# Editing a nanobody against a Hyphomicrobiales histidine kinase

The target, a histidine kinase from Hyphomicrobiales or one domain of it: METLKSKPEESKAQQELGDETFMSAADLRNYMTEMQMAKATKSVEGMDRAEKARQDLVKRLAEPIDLTPERLKEILQPLKSKLRAAAERGQTELMVMRFPNALCTDHGRAINNSDQAWPETLTGRPRQAYELWRDQLRSAGFRLSAIIIEWPGGLPGDVGFFLKWGDTKK

The starting nanobody: QLQLVESGGGLVQAGGSMRLSCAASGSSRIYSAGWHRQAPGKQRELVAAILVLGTSYDDSVKGRFTISRDNTKNTVYLQMNSLKVEDTAVYYCARLLLLTRRPDYWGQGTQVTVSS

Predicted complex (target, then binder):
Amino acid sequence: METLKSKPEESKAQQELGDETFMSAADLRNYMTEMQMAKATKSVEGMDRAEKARQDLVKRLAEPIDLTPERLKEILQPLKSKLRAAAERGQTELMVMRFPNALCTDHGRAINNSDQAWPETLTGRPRQAYELWRDQLRSAGFRLSAIIIEWPGGLPGDVGFFLKWGDTKK
Amino acid sequence: QLQLVESGGGLVQAGGSMRLSCAASGSSRIYSAGWHRQAPGKQRELVAAILVLGTSYDDSVKGRFTISRDNTKNTVYLQMNSLKVEDTAVYYCARLLLLTRRPDYWGQGTQVTVSS
């Protein structure tokens, strides 16, 4: 019996390094860490650090980048691995992007209200991600949902994009 | 709406070379594309693919055919060298969907005839 399967594509460190440019994964992790620290300490200094980290992430994601084949390779390699793993676990959806609602022109109101015009509120890289799905993935049977995934102080917070491939419910 | 227009086909002597072009019109960029061919009485078959993650070739054309992409012109090419009579077919360009190798838009085809 073989002791370990060697799946050469499962190096998380290499995939995270390759995903950093478009998704700003390192900036997102820093923002989420600072936000959690601010909640735990309830200090003014912690709140200021979390807000700065959020603004840095927003600035990074507000700048569109040309989705050349090379950059798309950096996005798609880890995405394909994650999709395969999720499907093998029986999952039918995966969160593929998380971003502050400041990247929506209405701060997430259309998304929160399930307004079908919500894609028109997107800016920056979230807008580019939506357009990539619309133009290149929708016909292959992938669906895209946008959901408010955090409610700080009872108000809409960050948005998550979920790629879905299971059966459509009514 | 995406439209694909093939060009460059025609008559060529065996051992010769020919370059096919597939120009895309419309708003969508082509990231993944395939060249397919259909000989008389046969099924359409994938000959070469250029994907975001790499290229692939049917064994019958490896070393003789090269697929390439010019992103600035939204155009895909098939360079065909050392042509054989068996390469005679209608050649079709197709856009391939991301994360799959499924075509979703087809060109109308261009005839390649290789004479001995």

The site is mostly helical. One target stretch, Asp66 to Leu83, begins as a loop and continues into a helix bearing leucines and lysines. Another, Leu132 to Phe142, mixes hydrophobic and polar side chains.

Numbering is sequential along each chain, not by an antibody scheme, and residues below are the binder's unless marked as the target's. All structures and binding outcomes are computational estimates, and none has been measured. Each variant is built on the current lead, initially the starting nanobody, and its edits carry forward only if it takes over.

## Leucine in place of Asp104

Is the Leu104 variant predicted to bind worse than the current lead? Yes, far worse. Asp104, in CDR3, only grazes target Ser139, yet with leucine the binder has no reliable placement. Losing a polar group may matter, but so faint a contact hardly explains the drop.

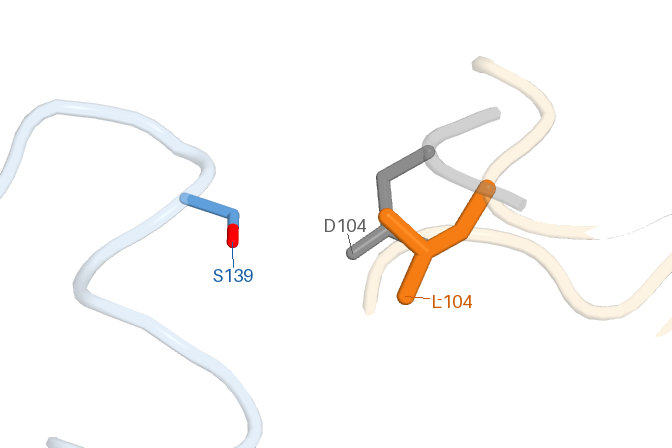
Leucine in place of Asp104 near target Ser139, with the old side chain gray, the new one orange and the target blue. In every panel, a dashed line is a polar contact in that particular model; a bond that most other predictions lack is treated as absent in the text.

## Alanine in place of Val52

What does Ala52 do to the modelled strength of the complex? It weakens it greatly. Val52, in CDR2, rests against target Leu72, Lys73 and Leu76. Alanine probably cannot fill that space, and the binder's position becomes uncertain.

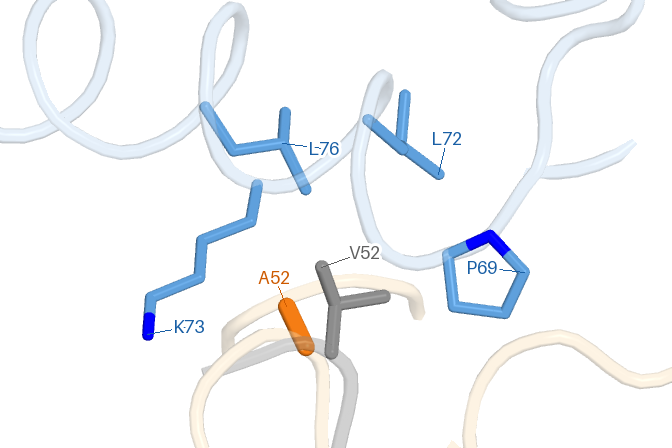
Alanine in place of Val52, overlaid on the earlier pose, with target Pro69, Leu72, Lys73 and Leu76.

## Alanine in place of Leu53

Does Ala53 affect predicted binding? It seems to: binding weakens sharply. Leu53, in CDR2, lies along target Lys73, Gln77 and Lys80. No convincing complex emerges with alanine, perhaps because a methyl group cannot reach those side chains.

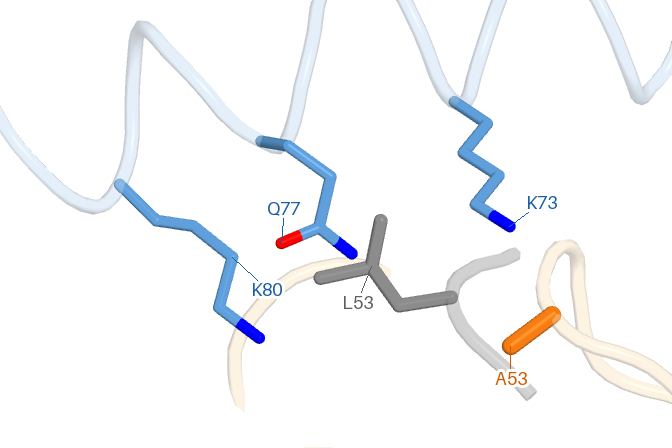
Alanine in place of Leu53, with target Lys73, Gln77 and Lys80.

## Asparagine in place of Ser28

Which is expected to bind more tightly, the Asn28 variant or the current lead? Neither; they look equivalent. Ser28, in CDR1, brushes target Asp135 and Gln136. The longer asparagine settles against that aspartate without evident benefit, so serine stays.

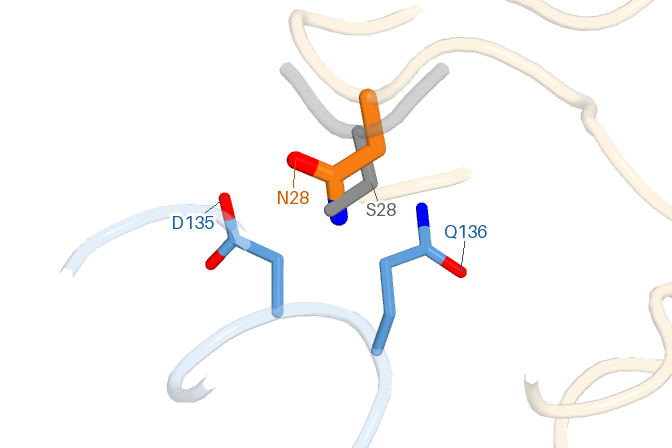
Asparagine in place of Ser28, with target Asp135 and Gln136.

## Threonine in place of Arg29

Were the binder to carry Thr29, how would it fare? Far worse than the current lead, by prediction. Arg29, in CDR1, makes a salt bridge with target Asp66 and a hydrogen bond to the backbone of target Leu67, while its own backbone bonds to target Gln136. Threonine lacks both the charge and the reach, which may explain why no dependable pose results.

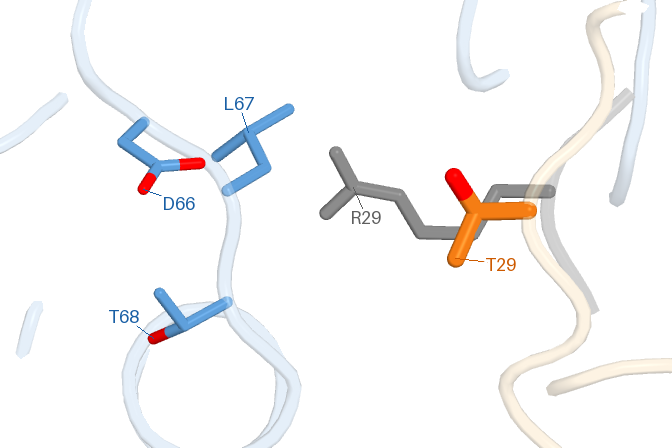
Threonine in place of Arg29, with target Asp66, Leu67 and Thr68.

## Histidine in place of Leu98

Is the His98 variant computed to bind worse than the current lead? Yes, much worse. Leu98, in CDR3, nestles among target Leu72, Leu76, Leu132 and Leu137, and both touches target Gln136 and shares a backbone hydrogen bond with it. A polar ring presumably suits this oily patch poorly, and the variant cannot be placed with confidence.

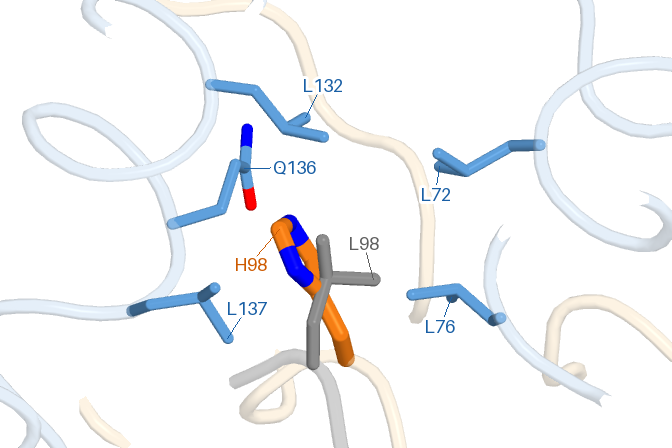
Histidine in place of Leu98, overlaid on the earlier pose, with target Leu72, Leu76, Leu132, Gln136 and Leu137.

## Isoleucine in place of Ser28, aspartate in place of Leu53, asparagine in place of Leu97, valine in place of Arg102

What do these edits do to the predicted strength of the complex? They strengthen it, and this variant becomes the current lead. Leu97 simply leans on target Ser139 and Ala140, whereas Asn97 hydrogen-bonds to that serine and the backbone of target Gln136, still touching the alanine. Asp104 also gains a bond to the serine.

Asp53 retains only the contact with target Lys73, and Ile28 and Val102 have no steady partners. Arg29 loses its links to target Asp66 and Leu67. The new hydrogen bonds may outweigh the losses, but no single edit can take the credit.

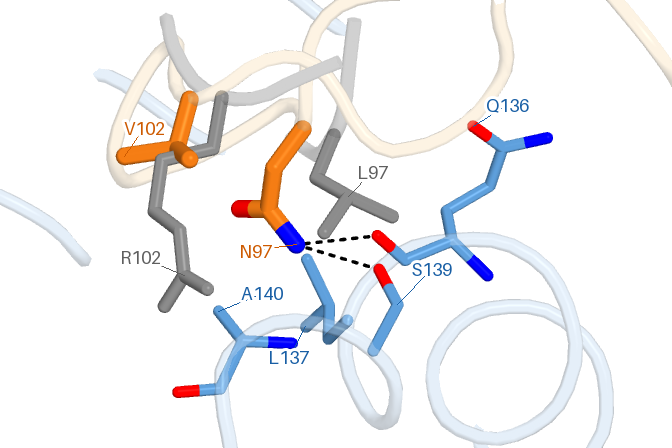
Asparagine in place of Leu97 and valine in place of Arg102, with target Gln136, Leu137, Ser139 and Ala140.

## Arginine in place of Val102

Does restoring Arg102 affect modelled binding? It seems to: binding improves, making this the current lead. Neither residue touches the target steadily from this CDR3 position, so the effect may be indirect. Elsewhere, Ile28 meets target Asp135, Tyr31 meets target Pro69, and Arg95 gains a hydrogen bond to target Gln136.

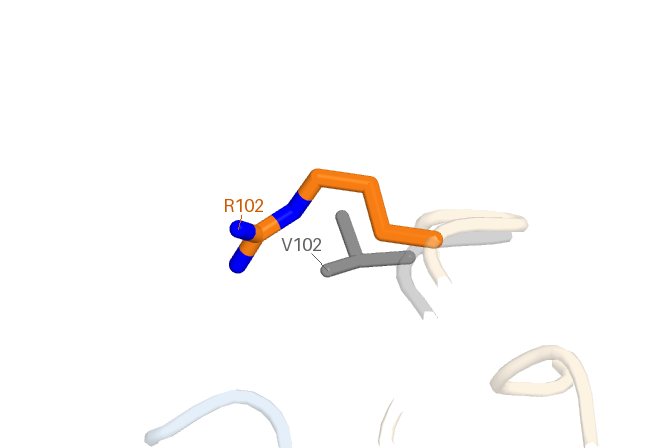
Arginine in place of Val102, with no target residue near enough to draw.

## Glycine in place of Arg29, leucine in place of Asp53, leucine in place of Asn97, threonine in place of Arg101

Which is predicted to bind more tightly, this variant or the current lead? The lead, by a wide margin. Gly29 keeps the backbone bond to target Gln136 but loses the links to target Asp66 and Leu67, which Arg29 makes again in the lead. Leu97 gives up a hydrogen bond to the target backbone. Leu53 adds contact with target Gln77, and Thr101 removes a positive charge near target Lys80, apparently without compensating.

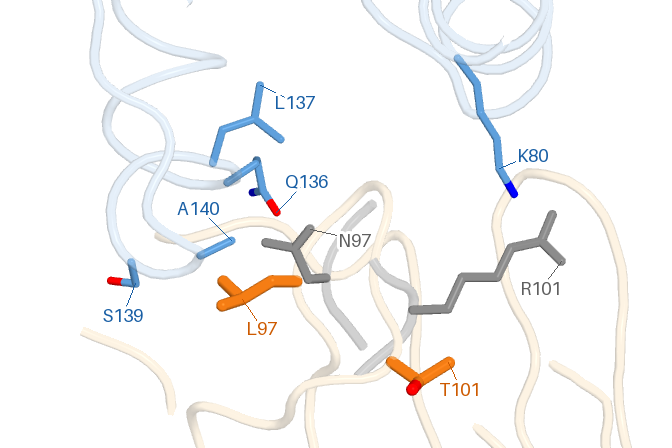
Leucine in place of Asn97 and threonine in place of Arg101, with target Lys80, Gln136, Ser139 and Ala140.

## Serine in place of Ile28

Were the binder to return to Ser28, how would it fare? It is expected to bind worse than the current lead. Isoleucine sits against target Asp135, which serine only skims, suggesting that its packing helps here.

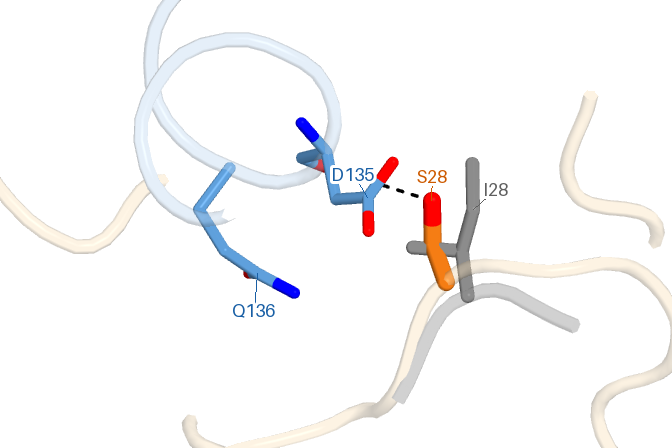
Serine in place of Ile28, with the old binder overlaid on the new pose, near target Asp135 and Gln136.

## Aspartate in place of Leu99

Is the Asp99 variant predicted to bind worse than the current lead? Yes, far worse. Leu99, in CDR3, fits against target Lys80, Leu83, Leu137 and Phe142. Burying a charge in this largely hydrophobic patch is probably costly despite the lysine, and no trustworthy pose appears.

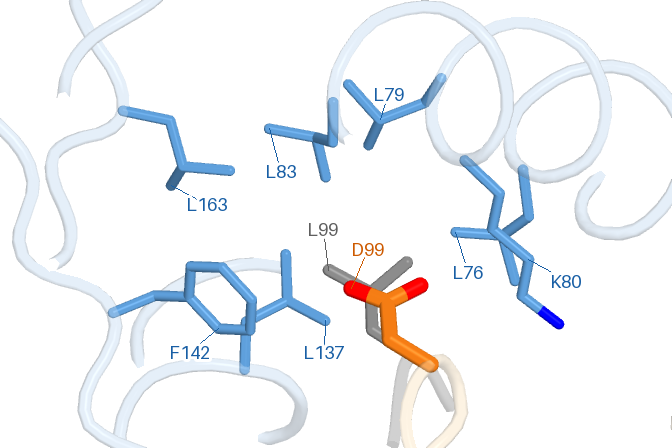
Aspartate in place of Leu99, overlaid on the earlier pose, with target residues including Lys80, Leu83, Leu137 and Phe142.

## Histidine in place of Ile28

What does His28 do to the computed strength of the complex? It weakens it. Histidine still touches target Asp135, but Tyr31 loses contact with target Pro69. As with asparagine earlier, reaching the aspartate seems insufficient; shape or hydrophobicity may also count.

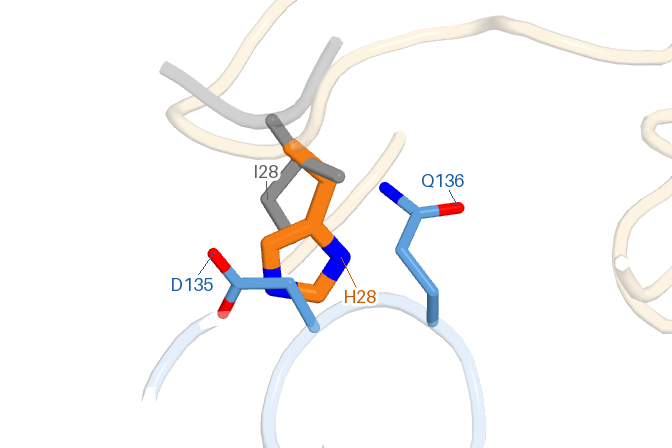
Histidine in place of Ile28, with target Asp135 and Gln136.

## Aspartate in place of Arg29, phenylalanine in place of Tyr31, leucine in place of Asp53, leucine in place of Asn97

Do these edits affect predicted binding? They seem to: it weakens severely, leaving no reliable pose. Asp29 would bring a like charge toward target Asp66. Phe31 lacks the hydroxyl that bonds to the backbone of target Leu67, and Leu97 cannot replace asparagine's side-chain hydrogen bonding. Their effects cannot be separated from one another or from that of Leu53.

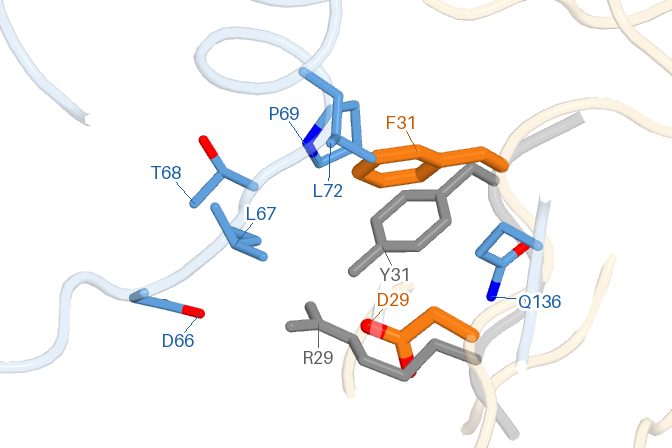
Phenylalanine in place of Tyr31 and aspartate in place of Arg29, overlaid on the earlier pose, with target Asp66, Leu67, Pro69, Leu72 and Gln136.

## Threonine in place of Asp104

Which is modelled as the tighter binder, the Thr104 variant or the current lead? The lead, by far. Threonine still touches target Ser139 but loses aspartate's hydrogen bond to it. Together with the leucine result, this suggests that the carboxylate matters.

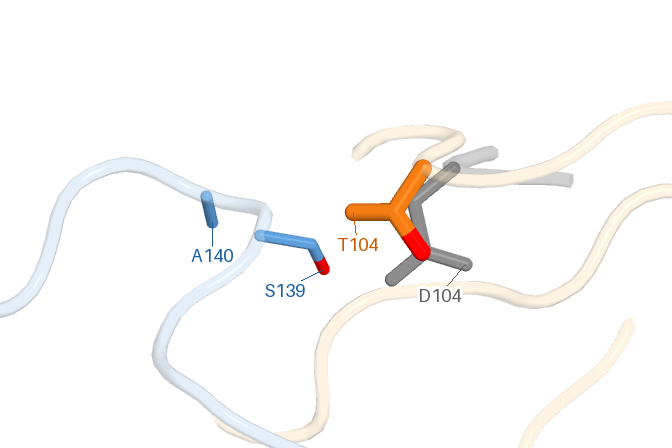
Threonine in place of Asp104, with target Ser139 and Ala140.

## Leucine in place of Ile30, valine in place of Ala33, threonine in place of Leu51, asparagine in place of Arg101

Were the binder to carry these edits, how would it fare? The prediction is far worse than the current lead. Unlike Ile30, Leu30 engages target Leu67, Thr68, Leu72 and Gln136, while the other new residues make no lasting contact. The binder shifts, and Arg29 and Tyr31 lose their respective hydrogen bonds to target Gln136 and Leu67. The rearrangement plausibly costs more than it gains.

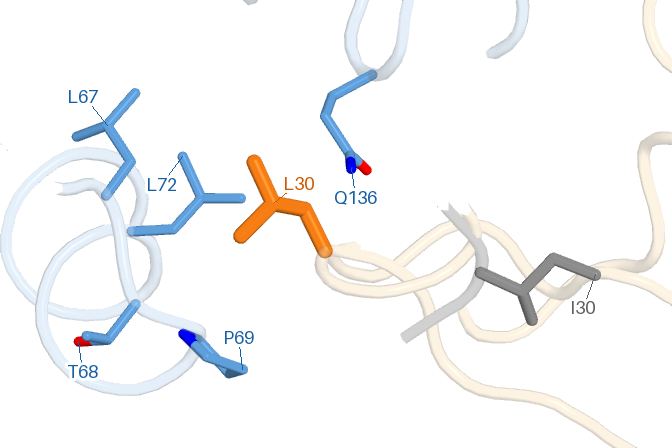
Leucine in place of Ile30, with the old binder overlaid on the new pose, near target Leu67, Thr68, Leu72 and Gln136.

## Valine in place of Ile28, threonine in place of Leu51, aspartate in place of Asn97, glutamate in place of Arg102

Is this variant expected to bind worse than the current lead? Yes, worse. Val28 still meets target Asp135, and Thr51 and Glu102 have no steady partners. Asp97 lacks asparagine's hydrogen-bond donor and loses the bond to the backbone of target Gln136. That is one possible cause of a decline that comes despite a new salt bridge between Asp53 and target Lys80.

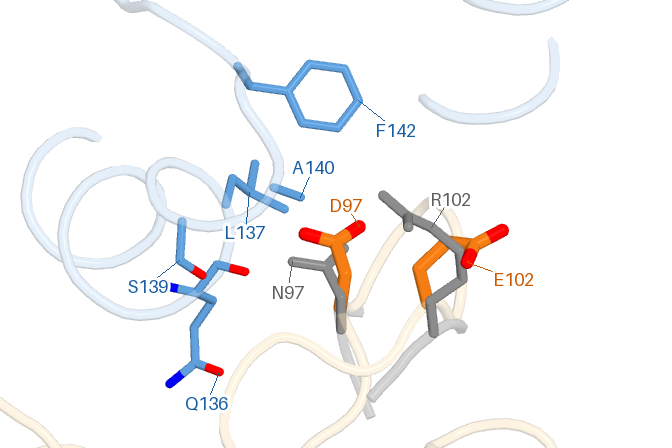
Aspartate in place of Asn97 and glutamate in place of Arg102, with target Gln136, Ser139 and Ala140.

## Asparagine in place of Ser32

What does Asn32 do to the predicted strength of the complex? It strengthens it, and the variant becomes the current lead. Neither side chain holds a target contact from this CDR1 position. Leu98 regains its packing against target Leu72, but the contacts offer no direct explanation.

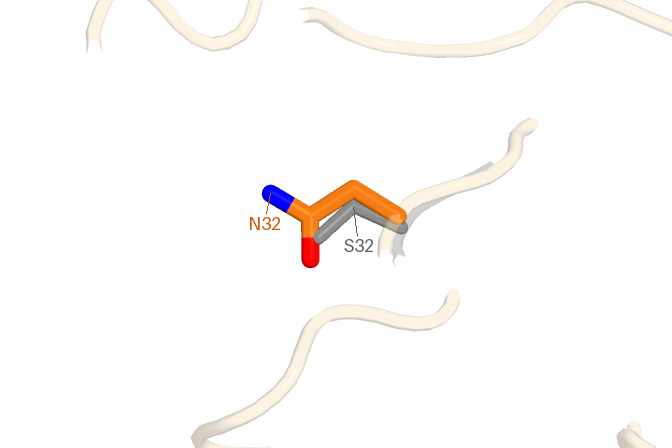
Asparagine in place of Ser32, with no target residue near enough to draw.

## What this target wants from a binder

The best design overall: QLQLVESGGGLVQAGGSMRLSCAASGSIRIYNAGWHRQAPGKQRELVAAILVDGTSYDDSVKGRFTISRDNTKNTVYLQMNSLKVEDTAVYYCARLNLLTRRPDYWGQGTQVTVSS

It carries Ile28, Asn32, Asp53 and Asn97, has a confidently modelled interface, and is predicted to bind far better than the start.

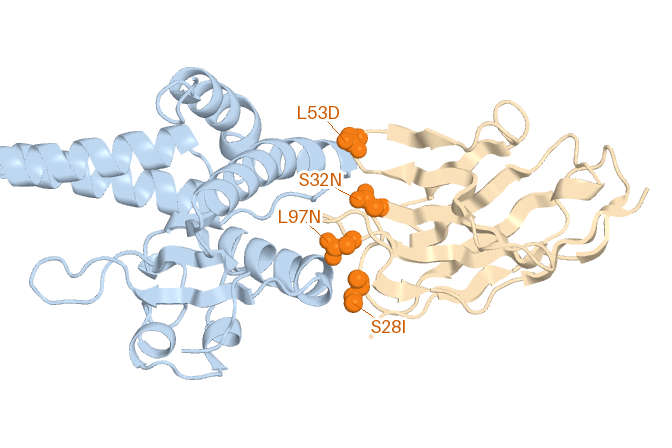
The whole final complex, with the target pale blue, the binder pale orange and side chains that differ from the start as orange spheres.

The predictions favor a hydrophobic center, with Leu98 and Leu99 on the target's leucine-rich helices and Val52 beside target Pro69 and Lys73. Around it, they favor matched polar groups: Arg29 and Tyr31 toward the target loop at Asp66 and Leu67, and Arg95, Asn97 and Asp104 along the target helix from Asp135 to Ser139. Support for Tyr31, Asp53 and Asn97 comes only from combined edits, and Arg95 is never varied. Isoleucine is preferred at binder position 28, while Asn32 and Arg102 help without steady target contact.

The predictions argue against polar side chains at binder positions 98 and 99, alanine at 52 or 53, and the loss of Arg29 or Asp104.